# Fitting a nanobody to a tail protein

The starting design is a nanobody (VHH) of 126 residues that sets its three CDR loops against a patch of helix and loop on its target, a tail protein.

Target sequence: MSKTSEPIALSAPIKRGDTEITEIVLRKPASGELRGLKLTDLLNGDVSATIRLVPRISQPSLTEQEVAAMDPADLYDCADEIAGFLSWKRVKALESQEA

Starting nanobody: EVQLVESGGGLVQPGGSLRLSCAASGRTSSIKVMAWYRQAPGKGRELVAGILRNGDTKYADSVKGRFTISRDNAKNTLYLQMNSLRPEDTAVYYCAAGVSYRLAINPEDESAYDYWGQGTLVTVSS

Modelled complex:
């Protein structure tokens, strides 16, 4: 079973017709769901990478257009939760490699 | 706005066990990472163990297999079960908490933690 984030309360709700999305949950992505993205970008909170990943893992499912229109503070919260899923299993490429 | 209070330190013989507790209060919903650090006399402060809100853990090599970090989310309390204690484990143990997973990518970096407790002394001696 995939882990999920705590609920992310959106400071700017996402509107869908007469309804609003006021919170979302992100689930931990499978490796295949990261295809086309760089792990270092996700760990660093890269905006483009975050906008591409969130639609694949959000509950309720968001479109990329909806994620791209999110309040930046809400996107920041998404990026931080994503880093939490990838933290401490992070790429060892930054470890010292003596020449 | 987060308060951390450690307890459970004391004097114990080599080979013994102790369990440390760290009660968190205040804006605890913002906490995403917690850790135990320790500072032995005359030494710098070092990471002992860390735990993310998502449950992932890390341990210093010197304590792996002997110490277990855990967290009770309902009570906002962090624990460190210390078994097979050695004189080298003698130190003041600190509870630390941070509000960002990204800042805590390297748990050995003290700047990842926004809040610190006052410490509890553990002495391992005959």
């Amino acid at each position: 079973m995939s882990k999920t984030s705590e609920p992310i309360a959106l400071s700017a709700p996402i509107k869908r017709g007469d309804t609003e999305i006021t919170e979302i949950v992100l689930r931990k992505p499978a490796s295949g769901e990261l295809r086309g993205l760089k792990l270092t970008d996700l760990l660093n909170g890269d905006v483009s990478a975050t906008i591409r990943l969130v639609p694949r893992i959000s509950q309720p499912s968001l479109t990329e257009q909806e994620v791209a229109a999110m309040d930046p503070a809400d996107l920041y919260d998404c990026a931080d939760e994503i880093a939490g899923f990838l933290s401490w299993k992070r790429v060892k490429a930054l470890e010292s490699q003596e020449a | 706005e987060v308060q951390l209070v450690e307890s459970g330190g004391g004097l114990v013989q080599p080979g013994g066990s102790l369990r440390l507790s760290c009660a968190a209060s205040g804006r605890t919903s913002s906490i995403k990472v917690m850790a135990w650090y320790r500072q032995a006399p005359g030494k710098g402060r070092e990471l002992v163990a860390g735990i993310l809100r998502n449950g992932d853990t890390k341990y210093a090599d010197s304590v792996k297999g002997r110490f277990t970090i855990s967290r009770d989310n309902a009570k906002n309390t962090l624990y460190l079960q210390m078994n097979s204690l050695r004189p080298e484990d003698t130190a003041v143990y600190y509870c630390a908490a941070g509000v960002s997973y990204r800042l805590a990518i390297n748990p050995e970096d003290e700047s990842a933690y926004d809040y610190w407790g006052q410490g509890t002394l553990v002495t391992v001696s005959s």

Residues are numbered sequentially along each chain, not by an antibody scheme. All structures and outcomes here are computed predictions rather than measurements, and real binding may differ.

CDR3 lies along a target helix. Its Y101 rests on target D80, E81, A83 and G84, and its R102 on N44 and A83. Both make backbone hydrogen bonds to D80, which also bonds to binder S100. Nearby, K32 of CDR1 forms salt bridges with target D80 and E81, and binder I105 touches target L43.

Beyond the helix, a target loop presents W88. Binder V33, L52, K58 and P107 gather around this tryptophan, and A104 makes a backbone hydrogen bond to it. In CDR2, N54 and D56 also reach target K3.

Each variant adds one mutation to the parent sequence, meaning the best design up to that point, and is compared with it.

## CDR2 and the target's tryptophan loop

The first mutation is L52->K, at a binder leucine that lies against target W88. In the prediction, it appears to improve binding greatly, and it enters the parent sequence. The lysine still touches W88, and it adds hydrogen bonds to the backbone of target G84 and S87 and to the S87 side chain. The likely reason for the gain is that lysine does two jobs: its carbon chain stands in for leucine, while its amino group satisfies polar groups beside the ring.

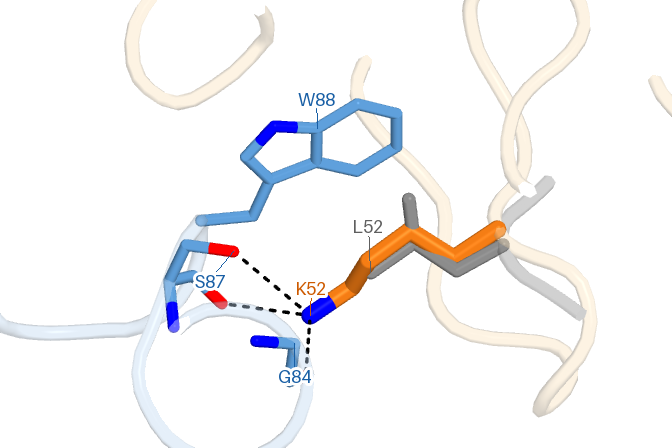
L52->K beside target G84, S87 and W88, with the old side chain in gray, the new one in orange and target residues in blue. These views use one predicted model apiece and draw its polar contacts as dashes; only those that persist from model to model count as bonds in the text.

Binder G50 only grazes target W88, and G50->K gives it a long, charged side chain. By the model's reckoning, this variant is a far weaker binder than the parent sequence, so glycine stays. No reliable placement on the target emerges, which leaves no new contacts to read. One possibility is that the side chain has too little room.

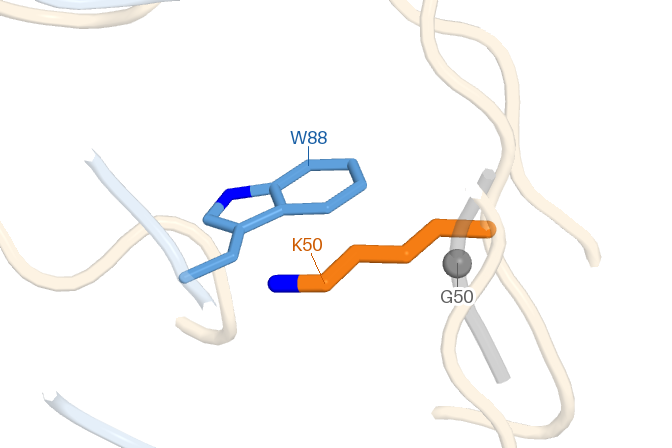
G50->K, shown with target W88.

G50->Y puts an aromatic ring at the same position, on the fringe of target W88. If this mutation is made, the nanobody is expected to bind much worse, and it is not kept. Again the model cannot settle on a bound arrangement. Aromatic rings can stack well on tryptophan, but they need space, which may be lacking here.

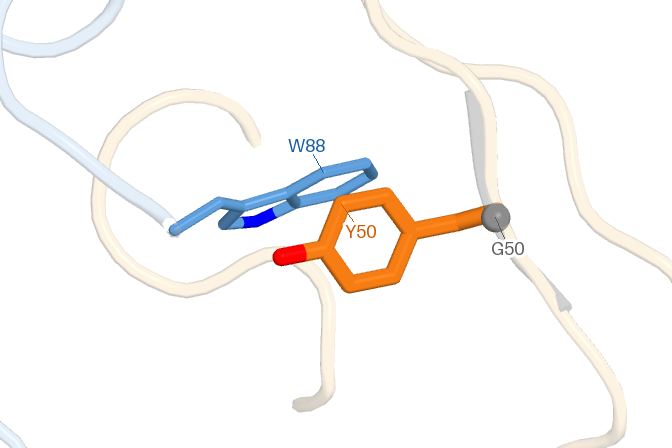
G50->Y near target W88, with the variant laid onto the parent's pose.

## CDR3 away from the contact surface

D114->N removes the negative charge from a binder residue that has no lasting contact with the target. The predicted effect on binding is favorable, and N114 joins K52 in the parent sequence. The asparagine makes no consistent contact either, so the contacts do not explain the gain. An indirect effect on loop shape or overall charge is conceivable.

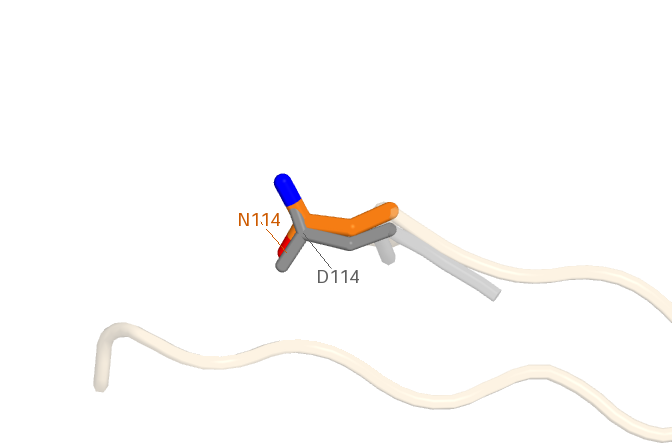
D114->N, with no target residue close enough to be drawn.

## CDR3 along the target helix

In the current parent, binder R102 lies against target G45, D80 and A83 and makes a backbone hydrogen bond to D80. R102->E reverses its charge. The way I read the prediction, this is a large loss for binding, and the parent is unchanged. Glutamate keeps the backbone bond and adds a hydrogen bond to the backbone of G45, but it brings a negative charge close to D80. Repulsion between the two acids probably outweighs the new bond.

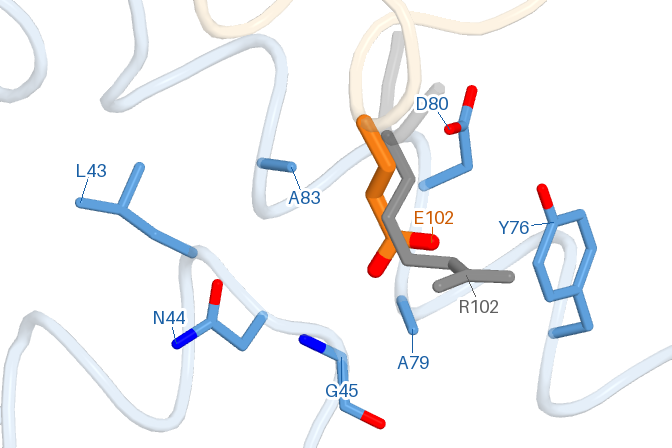
R102->E among target residues including G45, D80 and A83.

Y101->F takes the hydroxyl from the binder tyrosine that covers target D80, E81, A83 and G84. Following this mutation, predicted binding is reduced, so tyrosine remains. Phenylalanine touches the same residues and keeps the backbone bond to D80, leaving no lost contact to blame. The hydroxyl may simply suit the polar surroundings of D80 and E81.

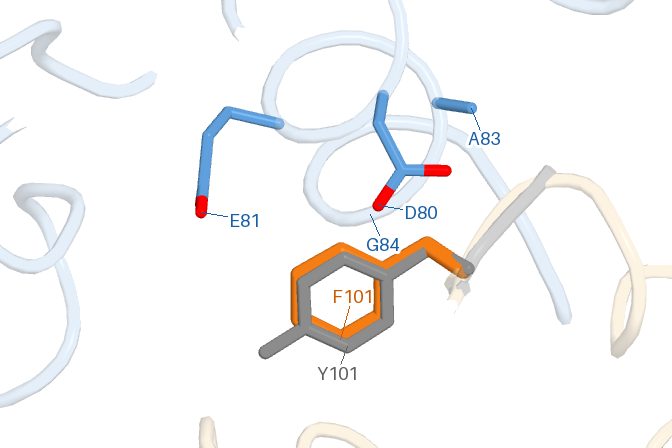
Y101->F against target D80, E81, A83 and G84.

Y101->V replaces that tyrosine, spread over the helix from target D80 to G84, with a short, branched residue. It appears to impair modelled binding severely and is set aside. The variant has no dependable bound pose. Valine is presumably too short to cover the surface that the ring does.

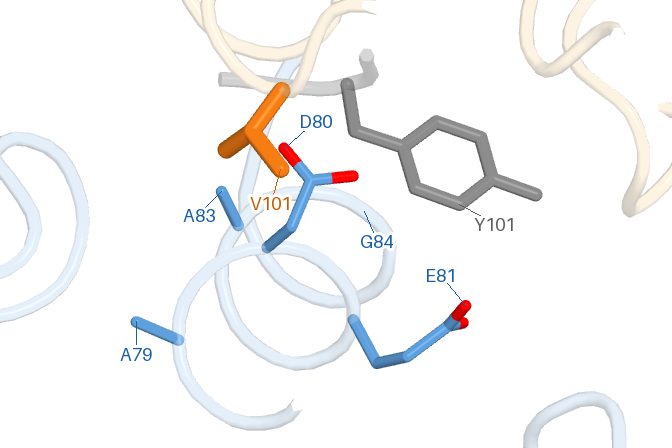
Y101->V laid onto the parent's pose, with target A79, D80, E81, A83 and G84.

R102->L exchanges the binder arginine on target G45, D80 and A83 for a compact hydrophobic residue. By the model's reckoning, the variant is a stronger binder than the parent sequence, and L102 is carried forward with K52 and N114. Leucine preserves those contacts and the backbone bond while also reaching target Y76 and A79, and binder S100 gains a hydrogen bond to Y76. Despite the nearby acid, this site seems to reward a close nonpolar fit more than a positive charge.

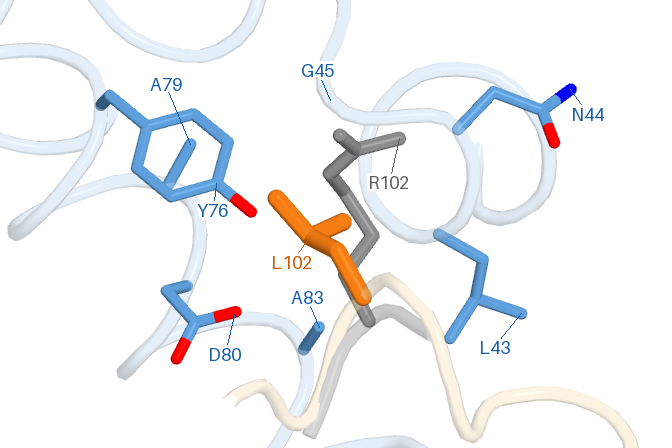
R102->L among target residues including G45, Y76, A79, D80 and A83.

The new leucine sits among target G45, Y76, A79, D80 and A83, and L102->F enlarges it to an aromatic ring. If this mutation is made, the nanobody is predicted to bind far worse, so leucine stays. Phenylalanine touches all the same residues and target L43 as well, but the bond from binder S100 to Y76 disappears. The ring may be bulky enough to shift the loop. Touching more of the target need not mean fitting it better.

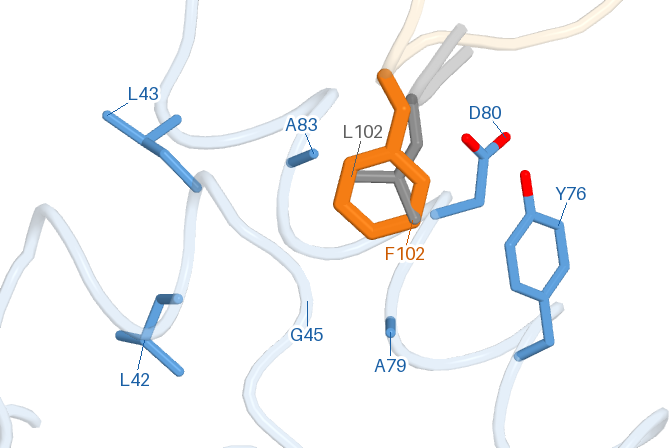
L102->F with target residues including L43, G45, Y76, A79, D80 and A83.

## The base of CDR2

G50->L places an aliphatic side chain where the binder glycine just brushes target W88. The computed effect on binding is strongly detrimental, and the mutation is dropped. Leucine does settle against W88, but binder K52 loses its packing on target S87 and its bond to that residue's backbone. A salt bridge that the parent makes between binder D56 and target K89 also goes. With charged, aromatic and aliphatic replacements all faring badly, the simplest inference is that glycine leaves space the interface needs.

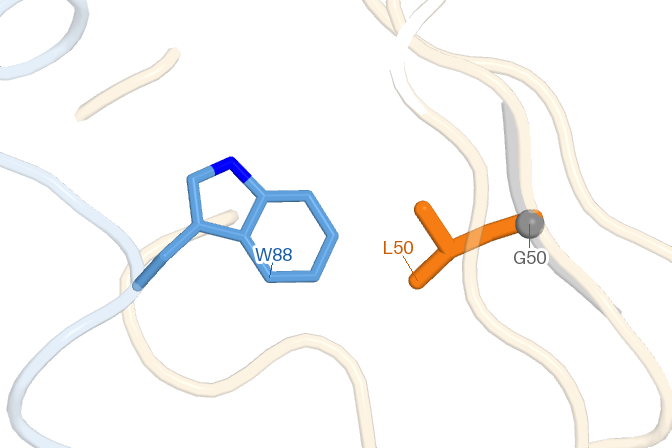
G50->L beside target W88, with the parent laid onto the variant's pose.

## CDR3 around target D80

L102->H puts a polar ring in place of the binder leucine that contacts target G45, Y76, A79, D80 and A83. As I see the prediction, it is a heavy loss for binding, and the parent keeps L102. Histidine retains the backbone bond to D80 but gives up leucine's packing, instead touching target N44 and bonding to the backbone of L43. Binder S100 loses its bond to Y76, and binder D56 switches from target K89 to K3. The new polar contact probably cannot repay the loss of the nonpolar fit.

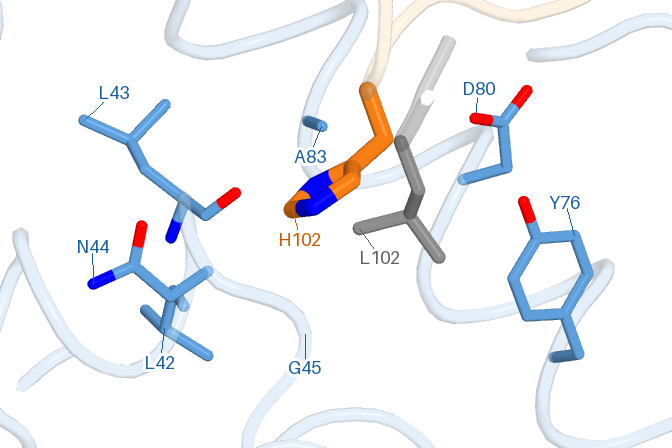
L102->H with target residues including L43, N44, G45, Y76 and D80.

Binder V99 makes only glancing contact with target D80, and V99->K sets a positive charge at this position. Following the mutation, predicted binding is essentially unaltered, and the parent keeps valine. Lysine likewise hardly meets D80 and forms no salt bridge, which probably explains why the opposite charge earns nothing.

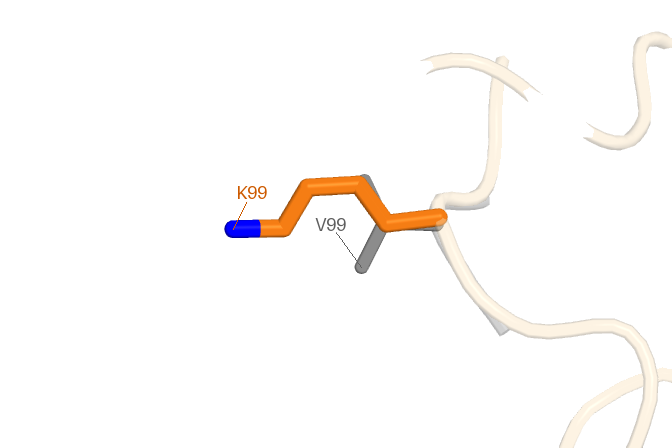
V99->K, with no target residue near enough to be drawn.

## The rim around target W88

I51->L moves the branch point of a binder side chain that scarcely reaches target W88. It appears to have little or no effect on modelled binding, and I51 stays. Leucine is just as peripheral. The salt bridge from binder D56 to target K89 is lost without evident cost, suggesting that this bridge contributes little.

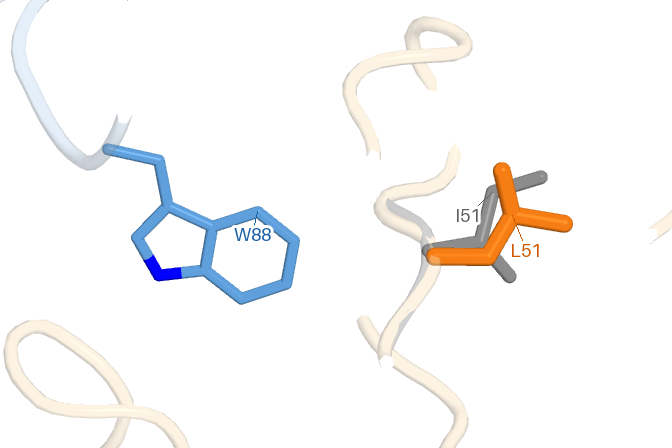
I51->L, shown with target W88.

Binder P107 leans on target W88 from CDR3, and P107->A trades its ring for a methyl group. By the model's reckoning, the variant is about as good a binder as the parent sequence, which keeps proline. Alanine still contacts W88, so a small nonpolar group seems sufficient, even without proline's rigidity.

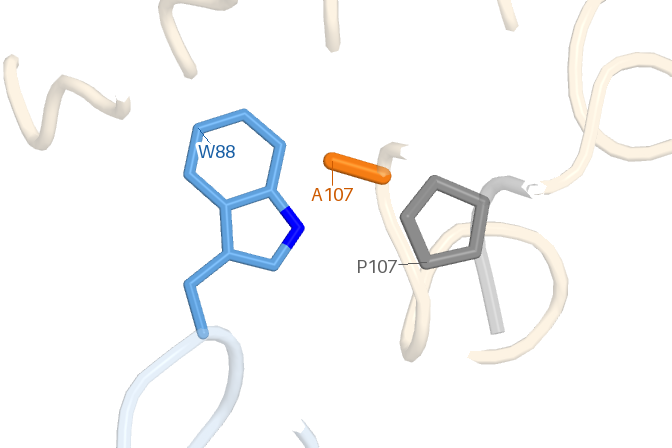
P107->A next to target W88.

## The helix face from D80 to G84

Y101->L substitutes a sizeable aliphatic side chain for the binder ring on target D80, E81, A83 and G84. If this mutation is made, binding is expected to be much worse, and tyrosine is retained. Leucine holds the backbone bond and most of the packing but no longer touches A83, and the bridge from binder D56 to target K89 is absent. Taken with phenylalanine and valine, this suggests that the helix face suits a broad, flat ring, preferably with a hydroxyl.

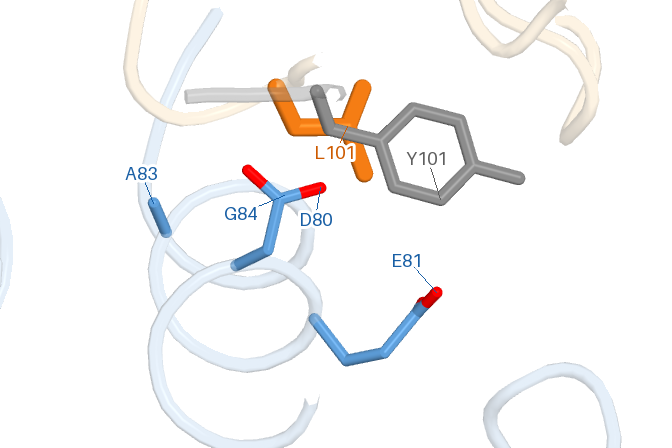
Y101->L against target D80, E81, A83 and G84.

## The target's loops at E6 and W88

R53 of the binder's CDR2 rests against target E6, and R53->W replaces it with a large, neutral ring system. The modelled effect on binding is detrimental, so arginine stays. Tryptophan forms a hydrogen bond to E6, while neighboring binder K52 loses its packing on target S87. The cost may come from disturbing K52, or from removing a positive charge near an acid.

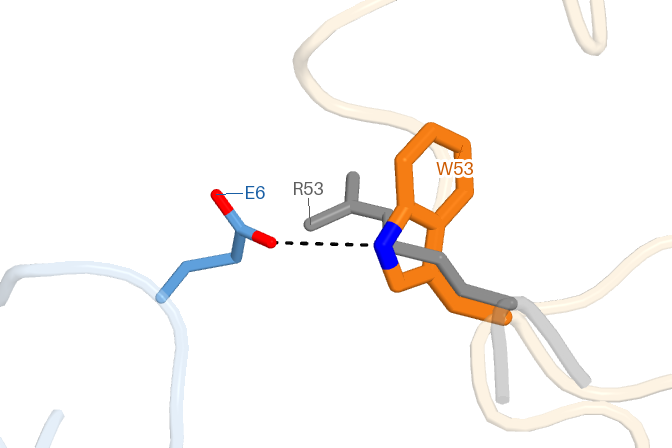
R53->W near target E6, with the parent laid onto the variant's pose.

K52->F changes the binder lysine that lies on target S87 and W88 and hydrogen bonds to G84 and S87. On my reading of the model, this is a large loss for binding, and the parent keeps lysine. Phenylalanine rests on G84 and W88 but makes none of those hydrogen bonds, and binder D56 leaves target K89 and touches W88. Both leucine and phenylalanine contact the tryptophan yet fall well short of lysine, which points to its polar tip as the advantage.

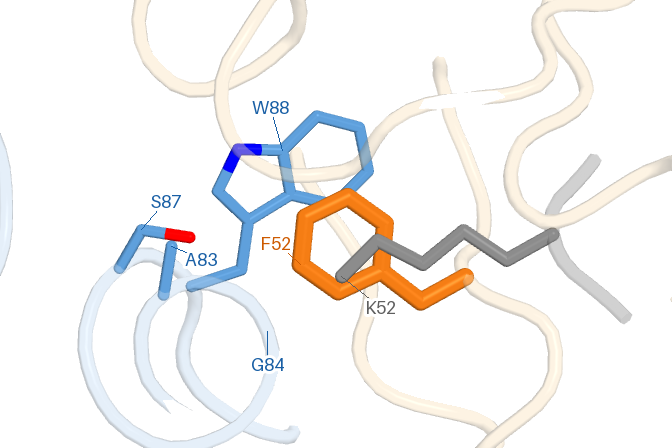
K52->F with target A83, G84, S87 and W88.

P107->I puts a larger, branched side chain where the binder proline meets target W88. Following this mutation, computed binding is reduced, and it is not adopted. Isoleucine still touches W88, but binder K52 no longer packs against target S87, and the bridge from binder D56 to target K89 is lost. Since alanine is tolerated, the likely problem is extra bulk nudging the target loop.

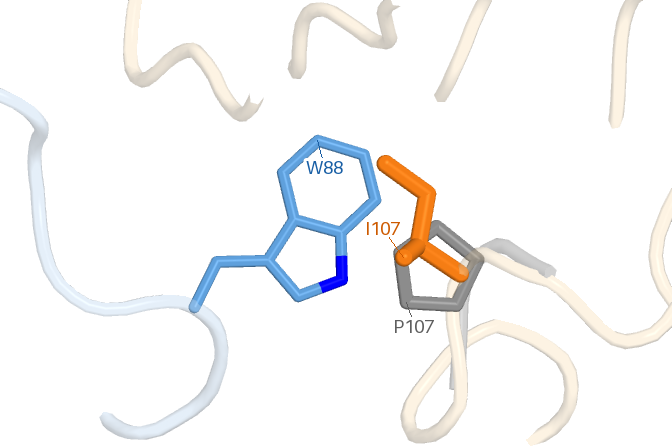
P107->I beside target W88, with the parent laid onto the variant's pose.

## The interface as a whole

The best design carries L52->K, D114->N and R102->L. It is predicted to bind far better than the starting nanobody, and its interface is modelled with confidence.

Final sequence: EVQLVESGGGLVQPGGSLRLSCAASGRTSSIKVMAWYRQAPGKGRELVAGIKRNGDTKYADSVKGRFTISRDNAKNTLYLQMNSLRPEDTAVYYCAAGVSYLLAINPEDESAYNYWGQGTLVTVSS

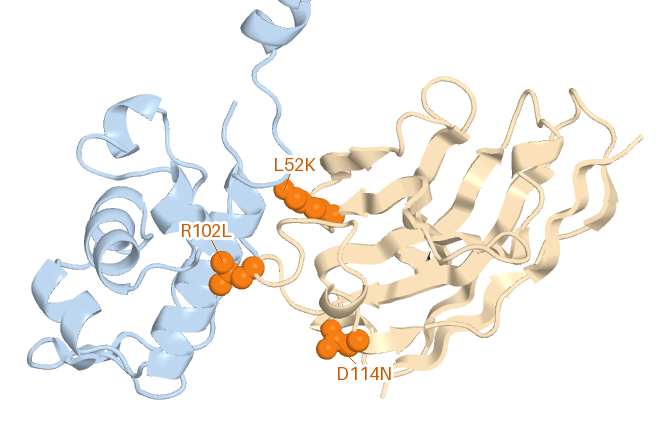
The whole final complex, with the target in pale blue, the binder in pale orange and the side chains that differ from the start as orange spheres.

Along the target helix, the predictions favor tyrosine at binder position 101 and a medium-sized nonpolar residue, leucine, at 102, both with backbone bonds to target D80. They disfavor aliphatic residues at 101, and an acid or a ring at 102. Binder K32 and S100 supply polar contacts here, though no variant tests them. Away from the contact surface, asparagine is preferred to aspartate at 114, for reasons that remain unclear.

Around target W88, the predictions favor lysine at binder position 52, which can lie against the ring while bonding to target G84 and S87. They also favor glycine at 50, a compact proline or alanine at 107, and arginine over tryptophan at 53, facing target E6. Binder positions 51 and 99 seem indifferent to the mutations tried. The changes to avoid in this region are a purely hydrophobic residue at 52 and added bulk at 50 or 107.